User: What surface does this minibinder cover on its target, a YbhB/YbcL family Raf kinase inhibitor-like protein from Tepidiforma?

Target: MERFRSWLTFGALAAAALLAPACGGREPLDLPEPPGRLAVTSPAFTDGAAIPPGYTCDGPDRSPPLRWEGAPEGTVAFAIVVDDPDAGGFVHWLAWNLPAEVDALDSGASPGGPMPPGTIEAKNDFGRAGYGGPCPPRGKEHRYRFLIYALDAPLAAGPGAPRDDVEREIARHAIAAGELAGRYRRR

Starting binder: DVEYDAESYRRIAEARRLVLDENDFEEAKEILLAVFEELGDDEYDEEKVDEVVEEFKDNPRSWF

Backbone model:
């Protein structure tokens, strides 16, 4: 009976440890829905259309060109999130503090291209900084969201910040958002 | 065709992380076997799951 008392206290502490966020950012982002709207487009594909292979693992795997319009007054920075809601919110791109005067990115801005000065790129869920394109299982089509957030303050988070901190700062500061959706199937 | 749900993909991504970041191939394999059994995807027996683990090593971008 006496050994039992010691184990019960340790058991409670172990249960609390299981609630800690996992390293590696495997949880989907909890993304805000701010009242303002951006129009997000790409010259490479229309909303809901197939993403060209050049922006996927079946090609050079560089970011597509993006454009956005409608940033409200008070916008001082932008954030980019690309995820796969069909794959549990797998994060393909997370970037923030794009300057307020930027409303477009050229094809291939990430990875390794010139992102606008001041931009921070986190590791994506592939484990690399910047954009990693669609690579769904063969025979399955996934949807990919290209989300842009207008922010009323720059985020304090640096490139190694915990993903929960980045997510919380986006939610706190987002005053507008827009989405461009694409699809991809490997064949 | 078996449809995969969002939770199954999150578990597959965790198996991928175990392979790539921790070299924990046994736990990754256990997760994958459980996921494919729960999905009822009979294509993924033990041999096929071994191939998925090797695919994560050789092409880490696959499945997403």

Advisor: It covers a patch made mostly of loops rich in glycine and proline. The binder's first helix lies against target Ala87, Phe90 and Phe126, while its C-terminal loop pairs with the backbone of target Cys135. All structures and outcomes here are computed, with no measurements behind them.

User: What does V53L do? Val53, in the binder's third helix, has no lasting target contact.

Advisor: The mutant ranks about level with the start, which remains the parent sequence. Leu53 also stays clear of the target, so its extra carbon probably matters little.

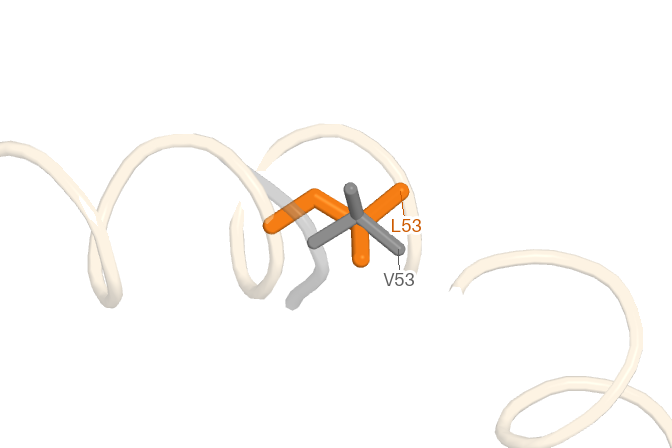
V53L, with the old side chain gray and the new one orange; target residues, blue in other close-ups, are too distant to appear. In every panel, a dashed line is a polar contact in that particular model; the text counts only contacts that most of the models share.

User: How about E22S+N23G+R61N? Of these binder residues only Arg61, in the C-terminal loop, engages the target, forming a salt bridge with its Asp61 and lying against its Cys57, Phe126, Arg128 and Cys135.

Advisor: This mutant ranks higher and becomes the parent sequence. Binder Asn61 hydrogen-bonds to target Asp61 and Arg128 while still touching Phe126 and Cys135. A neutral amide plausibly suits these opposite charges, whereas arginine attracts one and repels the other. Binder Ser22 and Gly23 stay off the target but may share the credit.

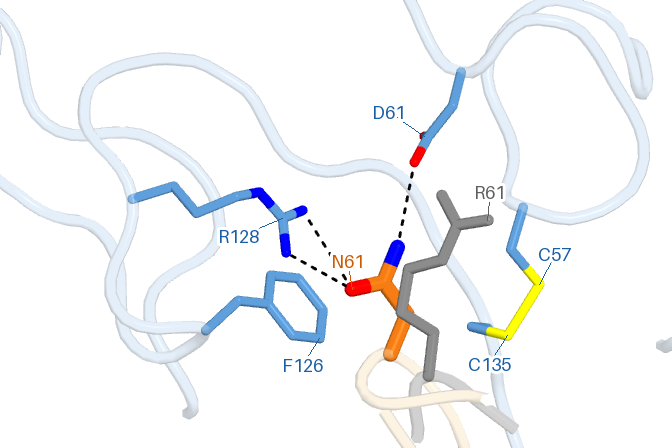
R61N among target Cys57, Asp61, Phe126, Arg128 and Cys135.

User: And E7L+R10Y+E38N? Binder Arg10, in the first helix, rests on target Gly88 and hydrogen-bonds to its backbone. Neither glutamate has a stable contact.

Advisor: It is expected to be a weaker binder. Tyr10 keeps that bond and adds target Pro28, and Leu7 grazes target Leu18, but binder Ala13 loses target Phe90. The helix may sit less well, though no single change can be blamed.

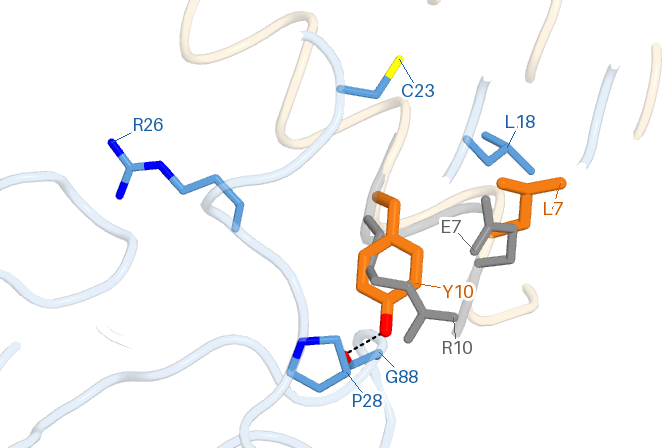
R10Y and E7L with target Leu18, Pro28 and Gly88.

User: What about S22E+E43D+E54R, in the binder's first helix, a loop and the third helix? None of the three holds on to the target.

Advisor: The mutant ranks lower. The new residues stay off the target too, and binder Arg16 moves away from target Arg128. These contacts don't explain the decline.

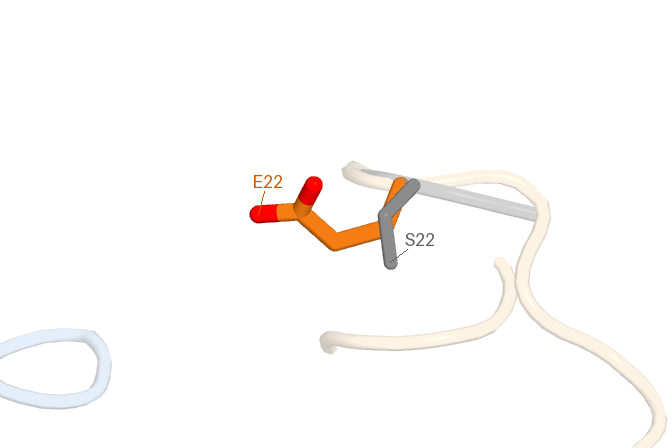
S22E, with no target residue near enough to show.

User: How does K29H+E54Q+S62A fare? Binder Ser62, in the C-terminal loop, brushes target Cys135 and Arg186, while the two helical positions have no regular contact.

Advisor: It ranks higher, so all three changes enter the parent sequence. Ala62 brushes only Cys135, His29 and Gln54 remain off the interface, and binder Arg10 loses its hydrogen bond to target Gly88. Nothing there clearly accounts for the gain.

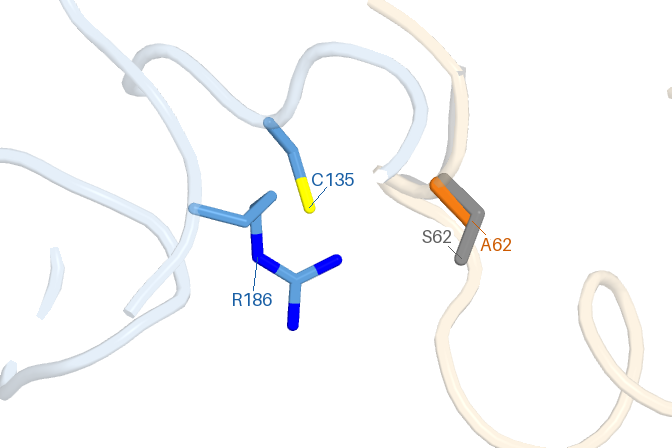
S62A beside target Cys135 and Arg186.

User: What happens with R16W? Binder Arg16, in the first helix, lies against target Phe126 and hydrogen-bonds to its backbone, close to target Arg128.

Advisor: A much weaker binder is expected. Trp16 still touches Phe126, but the hydrogen bond is gone. Binder Ala13 also loses target Phe90, and binder Phe64 loses target Ala87. The bulky ring probably cannot reach the backbone as arginine does, and may unsettle neighboring packing.

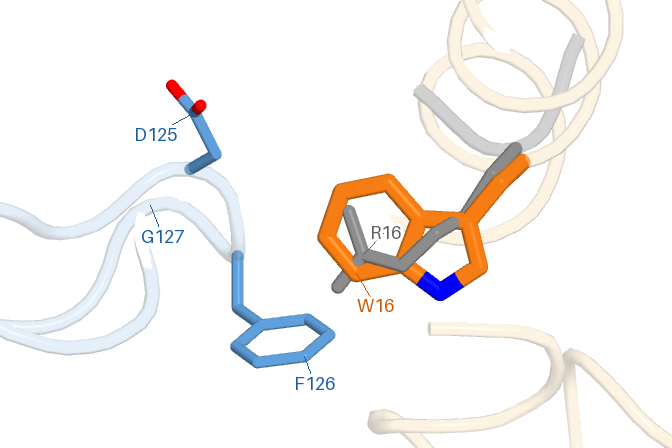
R16W with target Asp125, Phe126 and Gly127.

User: And A13P+E14R+N61Q? In the binder's first helix, Ala13 meets target Phe90 and Glu14 skims target Cys23 and Gly24. Binder Asn61 bonds to target Asp61 and Arg128.

Advisor: This one ranks far lower. Pro13 still meets Phe90, Arg14 has no lasting contact, and Gln61 keeps the bond to Asp61 but loses the one to Arg128. Binder Tyr9 loses target Asp86, Pro137 and its hydrogen bond to His142. Proline may distort the helix and glutamine may be too long, but their effects aren't separated.

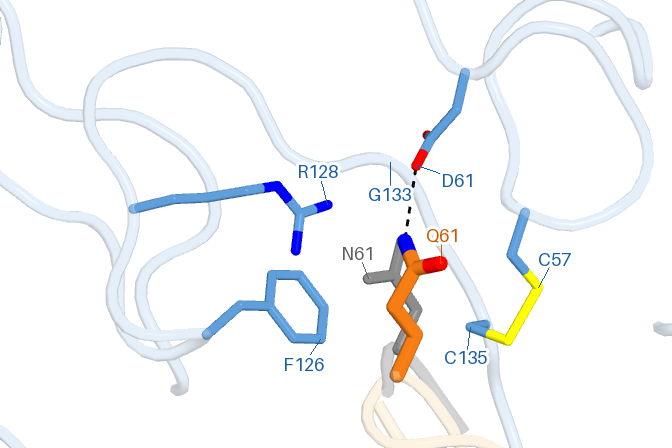
N61Q among target Cys57, Asp61, Phe126, Arg128 and Cys135.

User: What of N59W? Binder Asn59, a loop residue, lightly touches target Cys57, Cys135 and Arg186.

Advisor: It ranks lower than the parent sequence. Trp59 only grazes Arg186, although binder Arg10 regains its bond to target Gly88. The large ring apparently finds nowhere to bury itself, and asparagine may better suit the loop's shape.

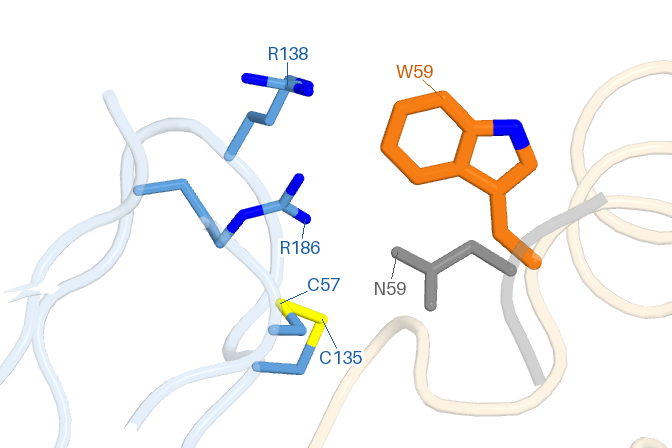
N59W near target Cys57, Cys135, Arg138 and Arg186.

User: What does R17L do? Binder Arg17, in the first helix, sits near another positive charge, target Arg26.

Advisor: The mutant is expected to be a weaker binder. Leu17 just skims target Gly24, and binder Arg16 leaves the vicinity of target Arg128. Separating like charges is therefore not enough; perhaps this target loop prefers a long polar neighbor.

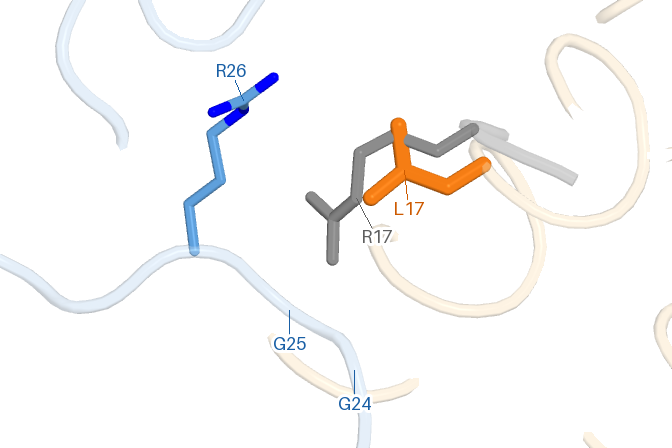
R17L beside target Gly24, Gly25 and Arg26.

User: And K48G? Lys48, in the binder's third helix, makes no sustained contact with the target.

Advisor: That mutant ranks higher and is the new parent sequence. Gly48 makes no sustained contact either, and glycine usually destabilizes helices, so the reason is unclear. An indirect adjustment of the fold or pose is possible.

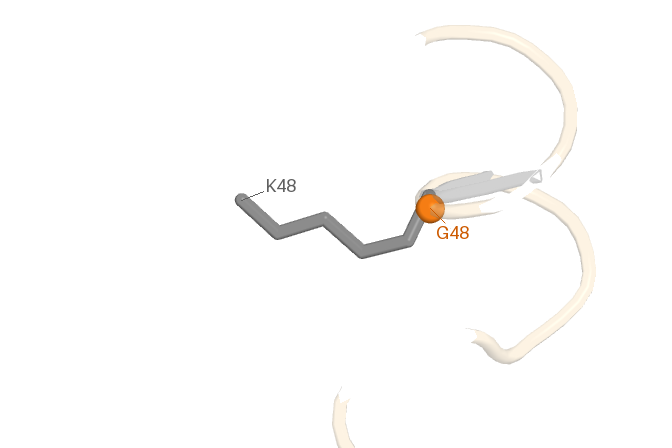
K48G, with the old binder laid onto the new pose and no target residue close enough to draw.

User: How about E26D, where the binder's second helix has no regular target contact?

Advisor: The ranking is essentially unchanged, and the parent sequence keeps Glu26. Asp26 has the same charge and likewise no partner, which probably explains the tie.

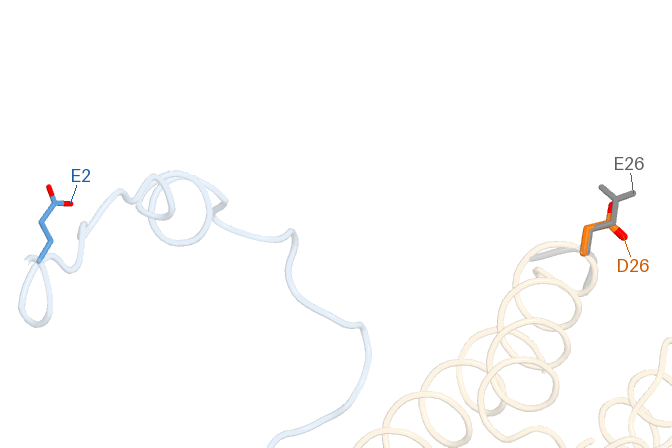
E26D with target Glu2.

User: What comes of Y4W+R10M+E46L? Binder Tyr4, in the N-terminal loop, rests against target Lys140, and binder Arg10 now lies on target Gly25. Glu46, in the third helix, is off the interface.

Advisor: A weaker binder is expected. Trp4 adds target Pro137, but Met10 only brushes target Pro28 and Gly88, and Leu46 finds no partner. Binder Asn61 also loses a hydrogen bond that the parent sequence makes to the backbone of target Gly133. The earlier mutant replacing Arg10 also ranks lower, suggesting that arginine is useful there, though neither isolates it.

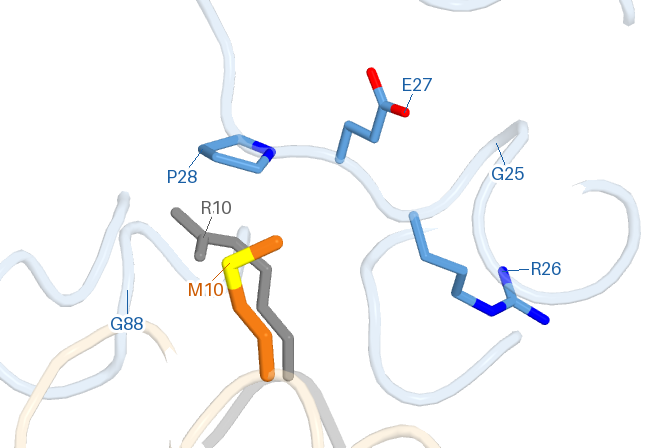
R10M with target Gly25, Pro28 and Gly88.

User: What about R16H? In the parent sequence, binder Arg16 still touches target Phe126 and bonds to its backbone.

Advisor: It ranks lower. His16 keeps the contact but loses the hydrogen bond, as tryptophan does. Two single changes thus suggest that arginine's reach to the backbone outweighs any repulsion from target Arg128.

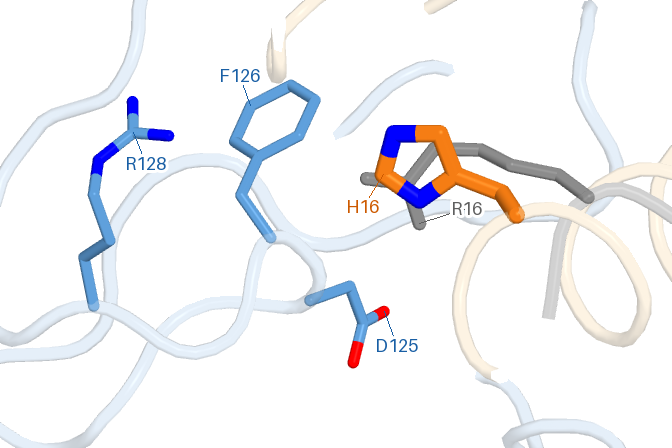
R16H beside target Asp125, Phe126 and Arg128.

User: And A34P+E55K+N61D? Binder Ala34, in the second helix, is off the interface, and Glu55, in the third, forms a salt bridge with target Arg186. Binder Asn61 bonds to target Asp61, Arg128 and Gly133.

Advisor: This mutant ranks far lower. The binder's new Asp61 forms a salt bridge with Arg128, but faces the target's own Asp61 and loses the Gly133 bond. Lys55 gives up the bridge to Arg186. Charge repulsion, the lost bridge and a proline within a helix could each contribute.

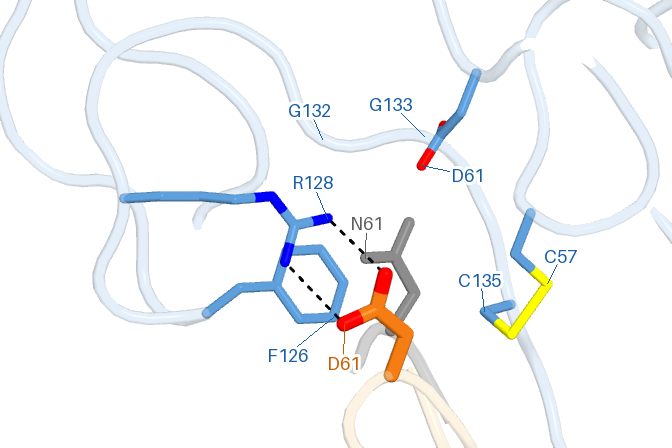
N61D among target Asp61, Phe126, Arg128, Gly133 and Cys135.

User: What happens with Y9E+E30D+F64M? Binder Tyr9, in the first helix, lies against target Asp86, Ala87, Pro137 and His142, hydrogen-bonding to the histidine. The binder's last residue, Phe64, touches target Ala87, Phe90 and Phe126, and its backbone bonds to target His92, Tyr144 and Cys135. Glu30, in the second helix, has no target partner.

Advisor: The mutant ranks far lower. It cannot be placed reliably on the target, so its contacts are unknown. Removing two well-packed aromatic rings at once is the likely cause, but the share of each change cannot be told apart.

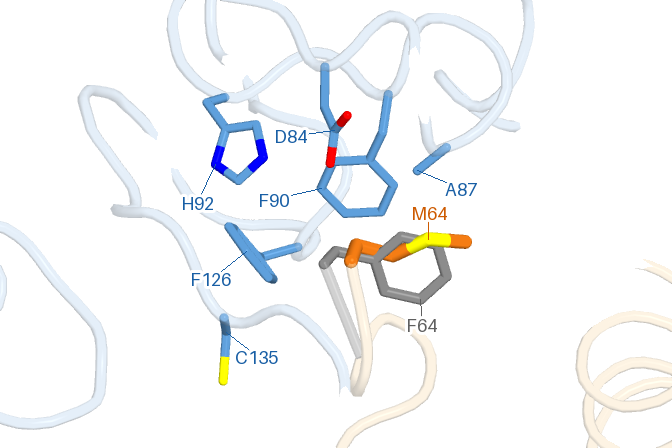
F64M with target Ala87, Phe90, His92, Phe126 and Cys135.

User: How does E30R+N59D+N61E compare? Binder Glu30 is off the interface, Asn59 skims target Cys57, Cys135 and Arg186, and binder Asn61 makes its bonds to target Asp61, Arg128 and Gly133.

Advisor: It is expected to be a much weaker binder, despite salt bridges from Asp59 to target Arg186 and from Glu61 to target Arg128. Arg30 stays off the target. Glu61 again puts a negative charge beside target Asp61 and loses the Gly133 bond, a likely cost, although the other changes may matter too.

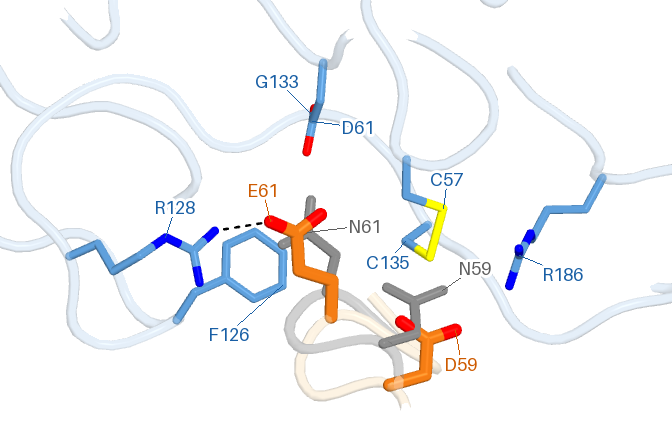
N61E and N59D among target Asp61, Phe126, Arg128, Gly133, Cys135 and Arg186.

User: And A6H+L33W+N61H? Binder Ala6, in the first helix, grazes target Gly88, and Leu33, in the second, has no lasting contact. Besides making its hydrogen bonds, binder Asn61 rests against target Cys57, Phe126 and Cys135.

Advisor: This mutant ranks far lower than the parent sequence. His6 settles against Gly88 and Trp33 reaches target Arg3. His61 keeps the bonds to target Asp61 and Arg128 but loses Cys57 and the Gly133 bond. Its ring may fit less well than a small amide, though the two other enlarged side chains could also be responsible.

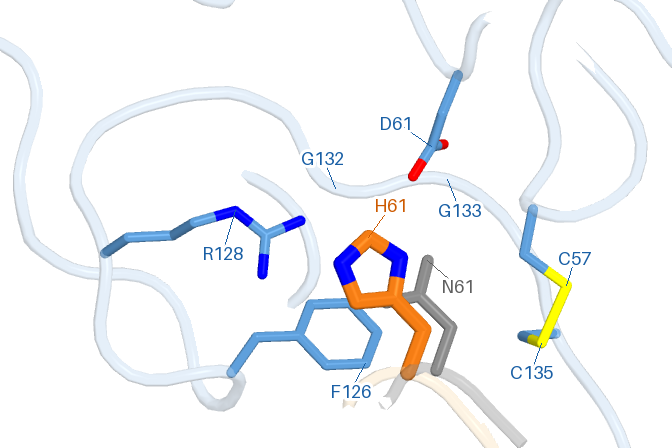
N61H among target Cys57, Asp61, Phe126, Arg128, Gly133 and Cys135.

User: Which design ranks highest overall?

Advisor: The one carrying E22S+N23G+K29H+K48G+E54Q+R61N+S62A. It ranks far higher than the start, and its interface is predicted with confidence.

Final binder: DVEYDAESYRRIAEARRLVLDSGDFEEAHEILLAVFEELGDDEYDEEGVDEVVQEFKDNPNAWF

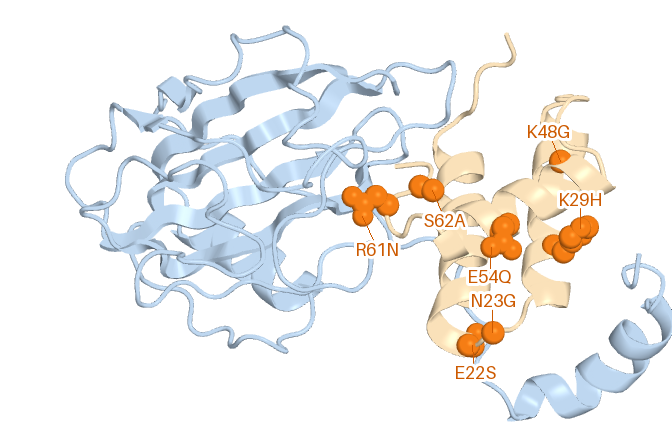
The whole final complex, with the target pale blue, the binder pale orange and the side chains that differ from the start as orange spheres.

User: So what does this target want from a binder?

Advisor: The predictions favor keeping the aromatic pair: binder Tyr9 against target Pro137 and His142, and binder Phe64 against target Ala87, Phe90 and Phe126. The backbones of binder Trp63 and Phe64 pair with target Cys135, the small Ala13 meets target Phe90, and binder Val2 and Tyr4 hold target Lys140.

They also favor well-placed polar groups. Single changes support binder Arg16 and Arg17, which in the final design reach the backbones of target Phe126 and Gly24, and asparagine over tryptophan at position 59. At binder position 61, a short neutral amide appears to suit target Asp61, Arg128 and Gly133 best, although every change there comes with others. The same caution applies to keeping binder Arg10 and the salt bridge from Glu55 to target Arg186.

The predictions disfavor rings at position 16 and leucine at 17. Less certainly, they disfavor charged or larger side chains at 61 and prolines within the helices. Positions off the interface can also move the ranking either way, for reasons the contacts don't reveal.